# Mutating an antibody Fv against a helix-turn-helix protein

The target is a helix-turn-helix DNA binding domain protein from unclassified Caudoviricetes.

Target sequence: MGLVPLPSDDEVVKAWREHGKNNSATARALGVNESTIRKVIVRATGRTPRPYKRLPLAGAQLYGAYLKEGGDCHSVGRLARRYGVKPQSVRAALRRYLDRVDPVN

Starting Fv, numbered sequentially along each chain: VH: EVQLVESGGGLVQPGGSLRLSCAASGFTFSLYTMNWVRQAPGKGLEWVGQISISGQGGTTHYAESVKGRFTISRDDSKNSLYLQMNSLKTEDTAVYYCARSPPFFGSLDYWGQGTTVTVSS VL: DIVMTQTPLSLSVTPGQPASISCKSSQSLDEDDVDGVLNWVLQKPGQSPQRLIYEVSKLSSGVPDRFSGSGSGTDFTLKISRVEAEDVGVYYCMQYLNGPTFGQGTKLEIK

Computed backbone of the complex, before any changes:
């Protein structure tokens, strides 16, 4: 039985991704409460929608963002703050990318 | 294996010039920031400067003690780092190391064997 | 420039005993959501420097786990749980928040 006044979990996740994984922006776009977005994101993905536990970028996209921020330790800090994750999470993801593109390192 | 091999050291008089080279192998050179670090006889380590990757415009930064006299360059096609030293002073006497910095975890992770520069009358 | 101050400058240790080296920075290395910008470097006698620890506490490849690093803000510590003869050399802390700077070095010798 569908949710008459609410979008489906898939619709919420799609909108959430389209709005930079921002619960408030997603809630405004869909016309629902932010807490509803949070509950759906947890249910649909199995993880909290808060960005400090999971980076929304990886691979070349993350590396490109890192370079655009200046390509130094401050870039790591700025990306971590922007996405609400620990700096170590950003470094680990970038390390995995480096290991892939320079496997002999 | 990662290897960094410095060359070009020697004896030079104050006011003279010298060009050091560092040959890199065992990694994709163009992805790494490259550094020069020196060590005067019986003294500690002193960072000299660095050059960023070409994707960041190859920007250089220098320690205040060498700014205006030393120039770092790189040639990614030759996997080589260079240090042009001008207006040399006796206090520039040191072993000069090249060292690489990965782009986003730590700094100076691998070092070369060093090349000796002696500035003496 | 960020000044890095090490204590002690010289350390003589009986084999099998622990060693501890302190490194203090003249300003916080954690400000503005930057963290982990502290390395430890060892220069063994007659050898080039080698990185031991990066990001305050992470061991470089091949470094035995009797080495550990800790700290935050301005205060950092390197510990060796049981000193061995191969551990002799000069230990430097190094910050890389901006242009890298090193501590004065701590010479570790076997007593």
């Amino acid at each position: 039985m569908g949710l008459v006044p609410l979008p489906s979990d898939d619709e919420v996740v799609k909108a959430w991704r389209e709005h930079g994984k921002n619960n408030s922006a997603t809630a405004r776009a869909l016309g629902v409460n932010e807490s509803t977005i949070r509950k759906v994101i947890v249910r649909a993905t199995g993880r909290t929608p808060r960005p400090y536990k999971r980076l929304p970028l990886a691979g070349a996209q993350l590396y490109g963002a890192y370079l655009k921020e200046g390509g130094d330790c401050h870039s790591v800090g700025r990306l971590a703050r922007r996405y609400g994750v620990k700096p170590q999470s950003v470094r680990a993801a970038l390390r995995r990318y480096l290991d892939r593109v320079d496997p002999v390192n | 294996e990662v290897q960094l091999v410095e060359s070009g050291g020697g004896l030079v008089q104050p006011g003279g010039s010298l060009r050091l080279s560092c040959a890199a192998s065992g990694f994709t050179f163009s992805l790494y920031t490259m550094n020069w670090v020196r060590q005067a006889p019986g003294k500690g380590l002193e960072w000299v400067g660095q050059i960023s990757i070409s994707g960041q415009g190859g920007t250089t930064h220098y320690a205040e003690s060498v700014k205006g006299r030393f120039t770092i360059s790189r040639d990614d096609s030759k996997n080589s780092l260079y240090l042009q030293m001008n207006s040399l002073k006796t206090e520039d006497t040191a072993v000069y190391y090249c060292a690489r910095s990965p782009p986003f975890f730590g700094s100076l992770d691998y070092w070369g064997q060093g090349t000796t520069v002696t500035v003496s009358s | 420039d960020i000044v890095m101050t090490q204590t002690p400058l010289s350390l003589s240790v009986t084999p099998g005993q622990p060693a501890s080296i302190s490194c203090k920075s003249s300003q916080s290395l954690d400000e503005d959501d930057v963290d982990g910008v502290l390395n430890w470097v060892l220069q063994k006698p007659g050898q080039s420097p080698q990185r031991l620890i990066y990001e305050v506490s992470k061991l470089s490849s091949g470094v035995p786990d009797r080495f550990s690093g800790s700290g935050s803000g301005t205060d950092f510590t390197l510990k060796i749980s049981r000193v061995e003869a191969e551990d002799v050399g000069v230990y430097y802390c190094m910050q890389y928040l901006n242009g890298p700077t090193f501590g004065q070095g701590t010479k570790l010798e076997i007593k």

All structures and mutation effects described here come from computation, not from experiment.

## CDR-H3 and CDR-L1

Step 1. VH F105 rests against target R95 and L98, while VL D32 grazes target R81. What does VH F105G + VL D32E do?

Result: Predicted binding is weaker, and the starting Fv remains the working design. No reliable structure emerges. Losing the aromatic ring is a plausible cause, but the two mutations are not separated.

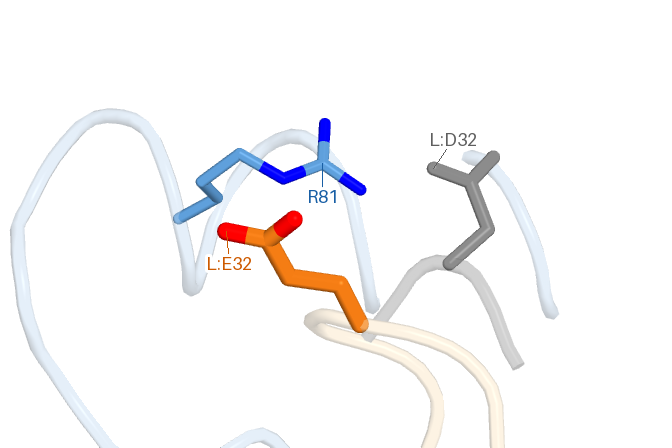
VL D32E near target R81, overlaid on the earlier pose, with the old side chain gray, the new one orange and the target blue. Each close-up shows one of several predicted models, with close polar atoms joined by dashes; the text follows the consensus of the predictions, so the two can differ.

Step 2. VL D33 forms a salt bridge with target R81. How does VL D33Y fare?

Result: Computed binding goes up, and the mutation is kept. The tyrosine lies against target G77, A80, R81 and P87. In this setting, broader packing may outweigh the lost charge pair.

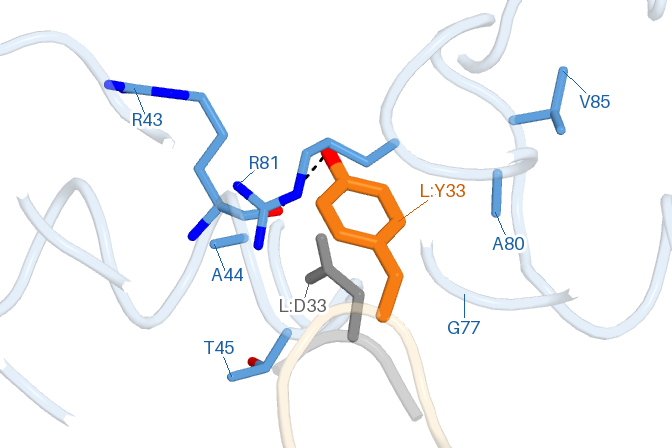
VL D33Y near target G77, A80 and R81, with the old binder overlaid on the new pose.

Step 3. VH P102 only brushes target L98, and VH F105 now contacts target R91, R95 and L98. What follows from VH P102Y + VH F105D?

Result: The pair is predicted to strengthen binding and joins the working design. The pose shifts. VH Y102 covers target R95 and L98 and hydrogen-bonds to target D99, while VH D105 forms a salt bridge with target R95. The loop plausibly gains by meeting both the arginine's hydrocarbon stem and its charged tip.

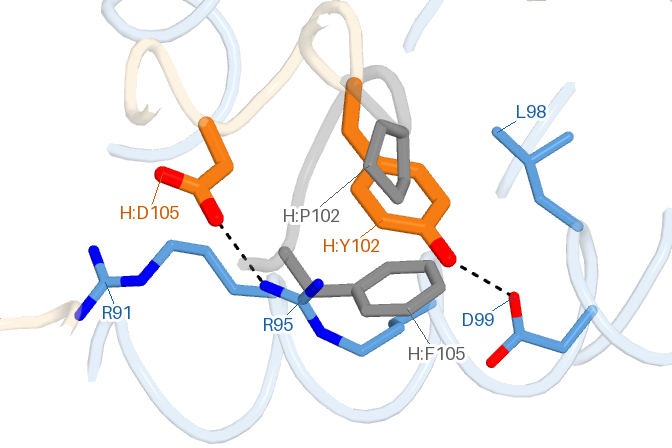
VH P102Y + VH F105D with target R91, R95, L98 and D99.

## The flanking loops

Step 4. In CDR-H2, VH Q56 touches target L67, G70 and G71 and hydrogen-bonds to that leucine's backbone. What about VH Q56Y?

Result: Predicted binding is about the same, so glutamine stays. The tyrosine contacts only target G70, suggesting that the glutamine's other contacts are replaceable here.

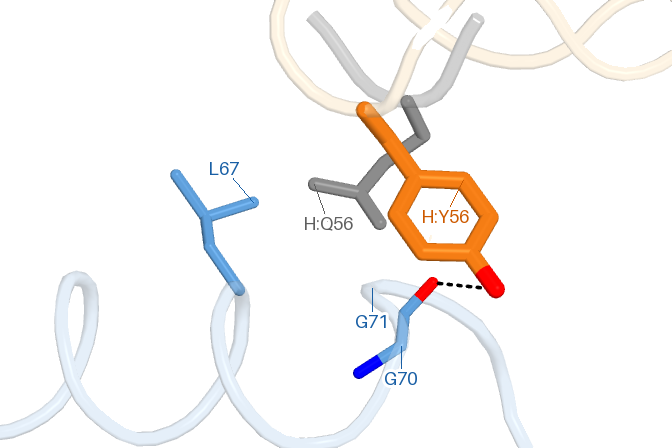
VH Q56Y with target L67, G70 and G71.

Step 5. VH T28, in CDR-H1, hydrogen-bonds to target D102 through both backbone and side chain, and VL Y33 covers target G77, A80, R81 and P87. What does VH T28N + VL Y33D do?

Result: Computed binding hardly moves, and neither mutation is kept. VH N28 retains the backbone bond but not the side-chain one, and VL D33 trades ring packing for the salt bridge to target R81. Both effects could be small, or they could cancel.

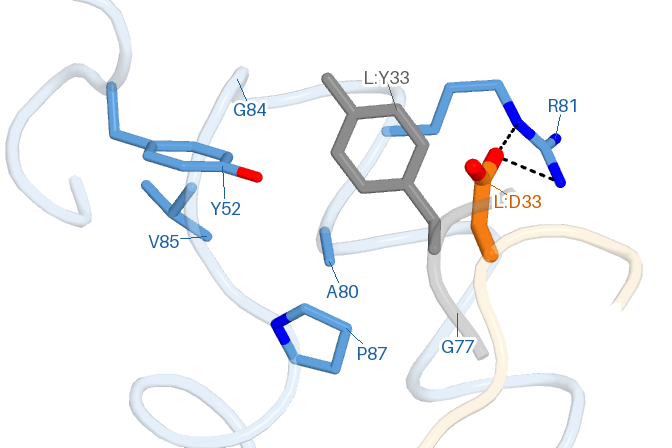
VL Y33D with target G77, A80, R81 and P87.

## The central loop and its light-chain neighbors

Step 6. VH P103 sits against target Y66, and its backbone hydrogen-bonds to target Y66 and C73. How does VH P103R fare?

Result: It is predicted to weaken binding and is dropped. The arginine contacts target R95, L98 and N105 and forms a salt bridge with target D99, but the proline's contacts are gone. Rigid proline probably holds the loop in a shape that these new contacts cannot make up for.

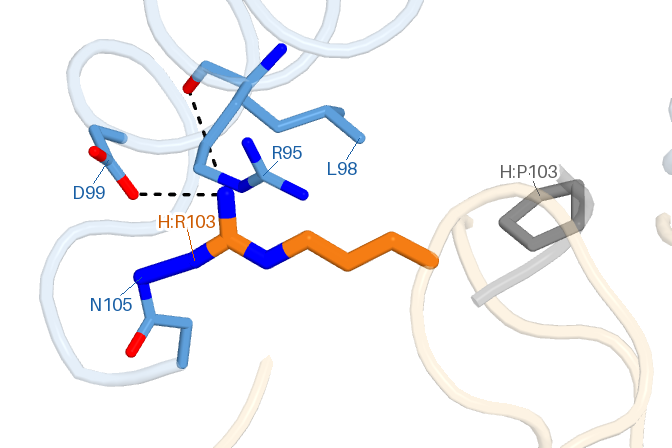
VH P103R near target R95, L98, D99 and N105, with the old binder overlaid on the new pose.

Step 7. VH F104 nestles among target Y66, R91, L94, R95 and L98, while VL Y96 in CDR-L3 grazes target C73. What happens with VH F104L + VL Y96A?

Result: Computed binding goes down, and the pair is discarded. VH L104 loses the contact with target L98 and a backbone hydrogen bond to target Y66, while VL A96 remains marginal. Leucine may fill the site less well, though the VL mutation could contribute.

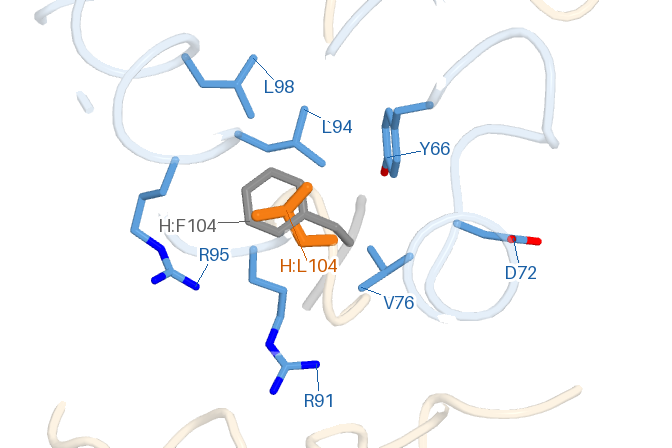
VH F104L with target Y66, R91, L94, R95 and L98.

Step 8. VL Y33 still lies against target G77, A80, R81 and P87. What does VL Y33D do alone?

Result: Predicted binding is essentially unchanged, and tyrosine stays. The aspartate touches target G77 and pairs with target R81, while VL V34 regains contact with target H74. The tyrosine's earlier advantage seems to depend on context, perhaps on the pose before CDR-H3 changed.

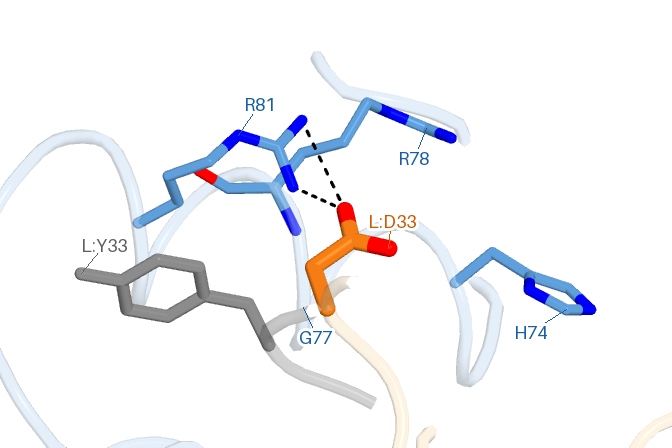
VL Y33D near target H74, G77 and R81, with the old binder overlaid on the new pose.

Step 9. VH Y102 contacts target R95, L98 and D99. What is the effect of VH Y102P?

Result: The reversal is predicted to weaken binding, so tyrosine remains. Proline scarcely reaches target R95 and L98 and offers no hydrogen bond to target D99. This isolates a contribution from the tyrosine alongside VH D105, without showing what the aspartate itself adds.

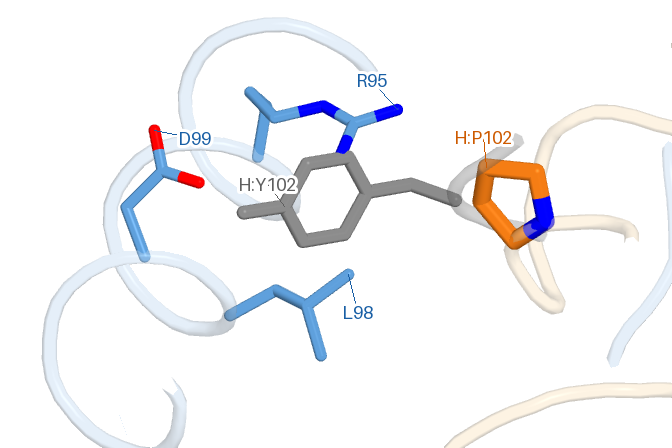
VH Y102P with target R95, L98 and D99.

Step 10. The VH F104 ring sits among target Y66, R91, L94, R95 and L98. What about VH F104K?

Result: Computed binding goes down sharply, and the mutation is rejected. The complex cannot be modelled with confidence. A positive charge is probably ill suited to a hydrophobic site bordered by arginines.

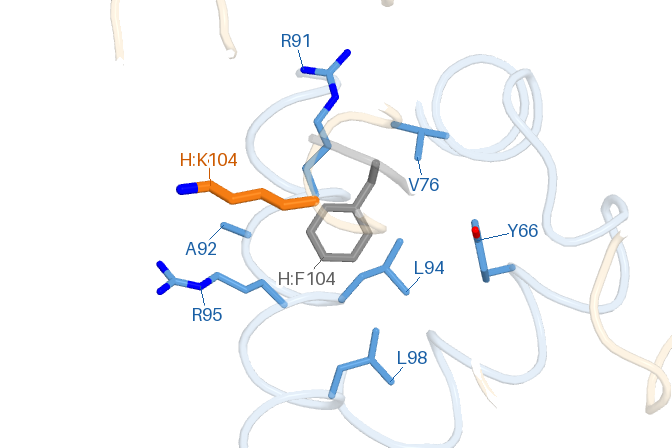
VH F104K with target Y66, R91, L94, R95 and L98.

## The rim of the interface

Step 11. VH T28 hydrogen-bonds to target D102 through its hydroxyl and its backbone. How does VH T28I fare?

Result: Predicted binding is stronger, and isoleucine enters the working design. It keeps the backbone bond and the packing against target D102. As step 5 suggests, the hydroxyl appears dispensable. Extra nonpolar surface may help, but no new contact explains the gain.

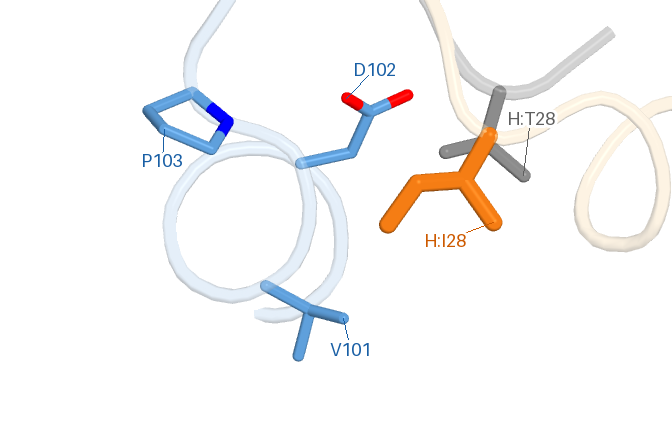
VH T28I with target V101, D102 and P103.

Step 12. In CDR-H1, VH L31 lightly touches target Y63, L98, V101 and D102. What does VH L31W do?

Result: Predicted binding is much weaker, so leucine stays. Tryptophan presses against target V101 and D102, while the backbone bond between VH P103 and target C73 disappears. The bulky ring may prevent CDR-H3 from seating properly.

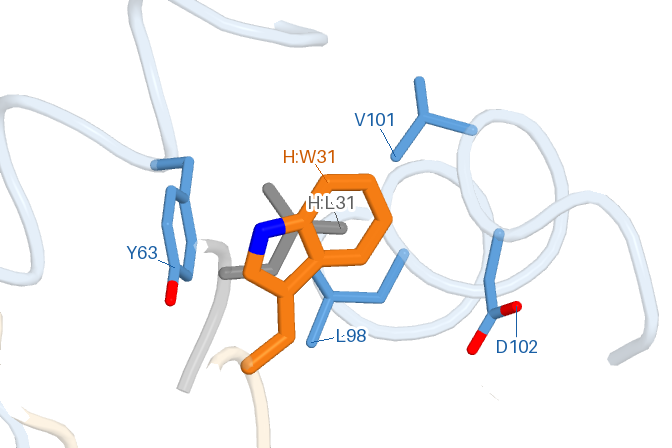
VH L31W with target Y63, L98, V101 and D102.

Step 13. VH Q56 lies along target L67, G70 and G71, still hydrogen-bonded to the leucine's backbone. What happens with VH Q56L?

Result: Computed binding holds about level, and the mutation is not adopted. Leucine touches the same residues without the hydrogen bond, so packing appears sufficient in this design.

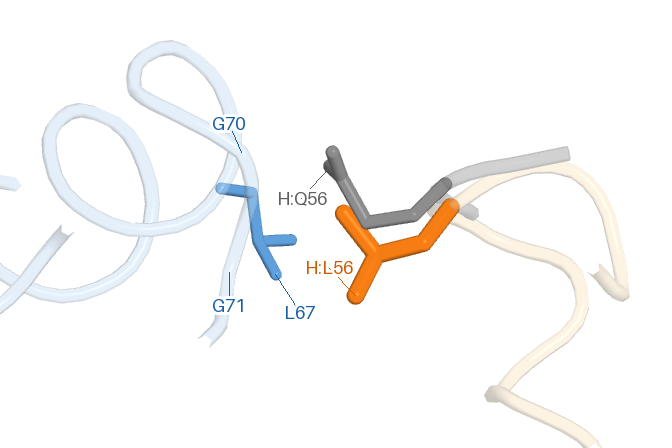
VH Q56L with target L67, G70 and G71.

Step 14. VH G106 in CDR-H3 just reaches target C73, and VL Y96 now has no consistent target contact. What follows from VH G106N + VL Y96V?

Result: Together they are predicted to strengthen binding, and both are kept. Neither gains a target contact itself. Elsewhere, VH P103 reaches target L98 and VL D35 hydrogen-bonds to the backbone of target Q88, while losses include the bond from VH Q56 to target L67. The benefit may come from resettled loops and cannot be assigned to either mutation.

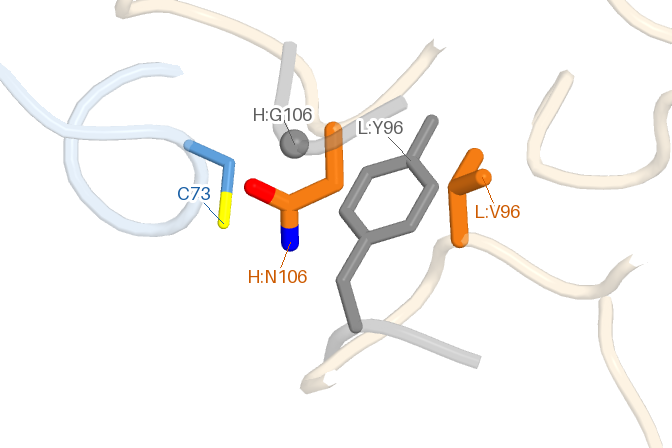
VH G106N + VL Y96V with target C73.

Step 15. Neither VH S52 in CDR-H2 nor VL E31 in CDR-L1 consistently touches the target. What does VH S52R + VL E31T do?

Result: Computed binding goes down steeply, and the pair is dropped. VH R52 only skims target D72, and VL T31 stays clear. Despite some new contacts elsewhere, VH P103 loses its bond to target C73 and VL D32 loses a salt bridge with target R81. Either mutation might disturb the loops' arrangement.

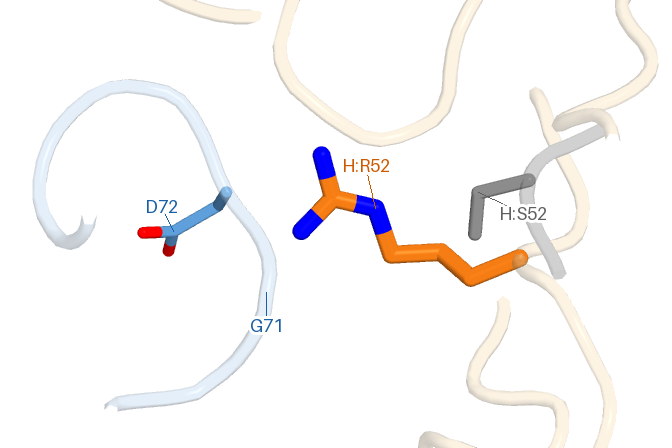
VH S52R with target G71 and D72.

Step 16. VH Q56 now touches target L67, G70 and G71 without the hydrogen bond. How does VH Q56L fare here?

Result: This time predicted binding is weaker, and glutamine is retained. Leucine misses target G70, VH P103 loses contacts with target C73 and L98, and the VL D32 salt bridge breaks. The contrast with step 13 suggests that tolerance here depends on the surrounding loops.

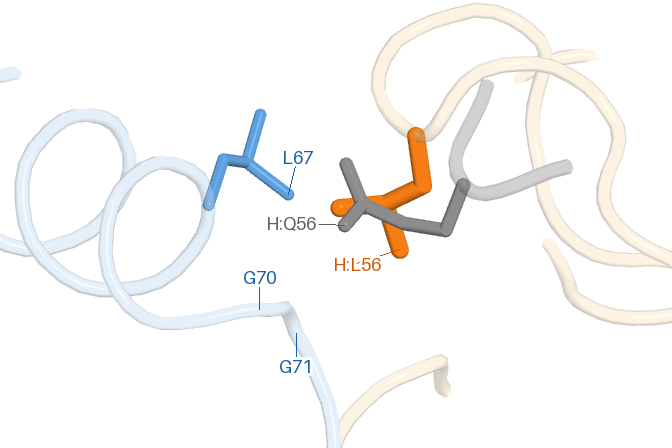
VH Q56L beside target L67, G70 and G71.

Step 17. VH S107 in CDR-H3 makes no lasting target contact. What about VH S107G?

Result: There is little change in predicted binding, and serine stays. Glycine also remains out of contact, which may explain the tolerance, although VH F104 loses contact with target L98 and VL D32 its salt bridge with target R81.

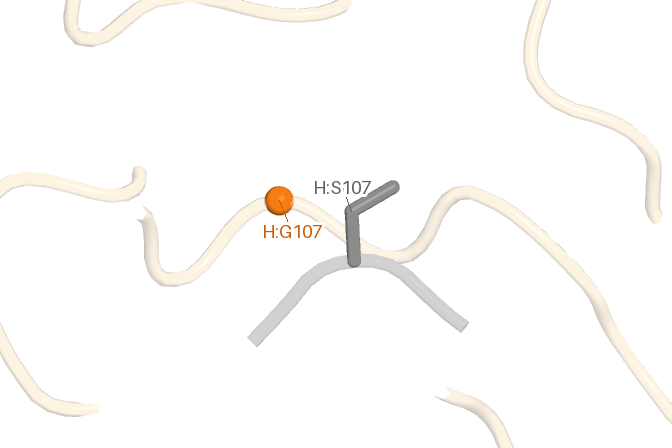
VH S107G, with no target residue near enough to be drawn.

## The whole interface

The best design is the working design from step 14. It carries VH T28I + P102Y + F105D + G106N and VL D33Y + Y96V, and its predicted binding is far stronger than the starting Fv's, with a confidently modelled interface.

Final sequence: VH: EVQLVESGGGLVQPGGSLRLSCAASGFIFSLYTMNWVRQAPGKGLEWVGQISISGQGGTTHYAESVKGRFTISRDDSKNSLYLQMNSLKTEDTAVYYCARSYPFDNSLDYWGQGTTVTVSS VL: DIVMTQTPLSLSVTPGQPASISCKSSQSLDEDYVDGVLNWVLQKPGQSPQRLIYEVSKLSSGVPDRFSGSGSGTDFTLKISRVEAEDVGVYYCMQVLNGPTFGQGTKLEIK

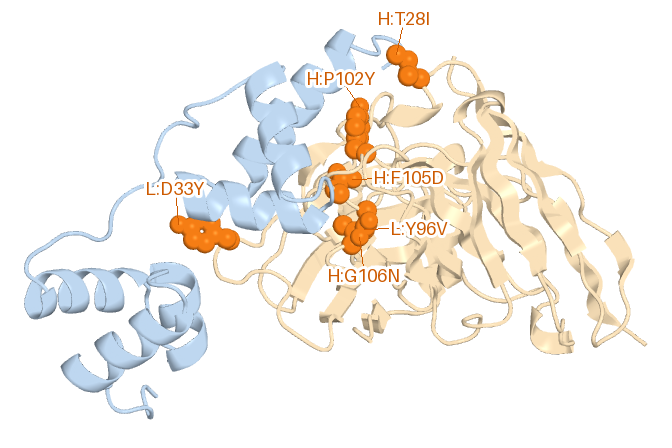
The final complex, with the target pale blue, the binder pale orange and the side chains that differ from the start as orange spheres.

What does this target want from a binder? The predictions favor an interface carried by CDR-H3: tyrosine at VH 102 against target R95, L98 and D99, proline at VH 103 beside target Y66 and C73, and phenylalanine at VH 104 in the hydrophobic site around target L94.

Around that core, the favored design meets arginines with acidic side chains. VH D105 pairs with target R95, VL D35 and VL E55 with target R91, and VL D32 with target R81, though none is tested alone. At the rim, the predictions favor isoleucine at VH 28, glutamine at VH 56, and VH N106 together with VL V96. Once CDR-H3 is remodelled, tyrosine and aspartate at VL 33 do about equally well.

The predictions argue against positive charge at VH 103 or 104, tryptophan's bulk at VH 31, and the pair VH S52R + VL E31T. They also favor rechecking a mutation whenever other loops change, since its computed effect can change with them.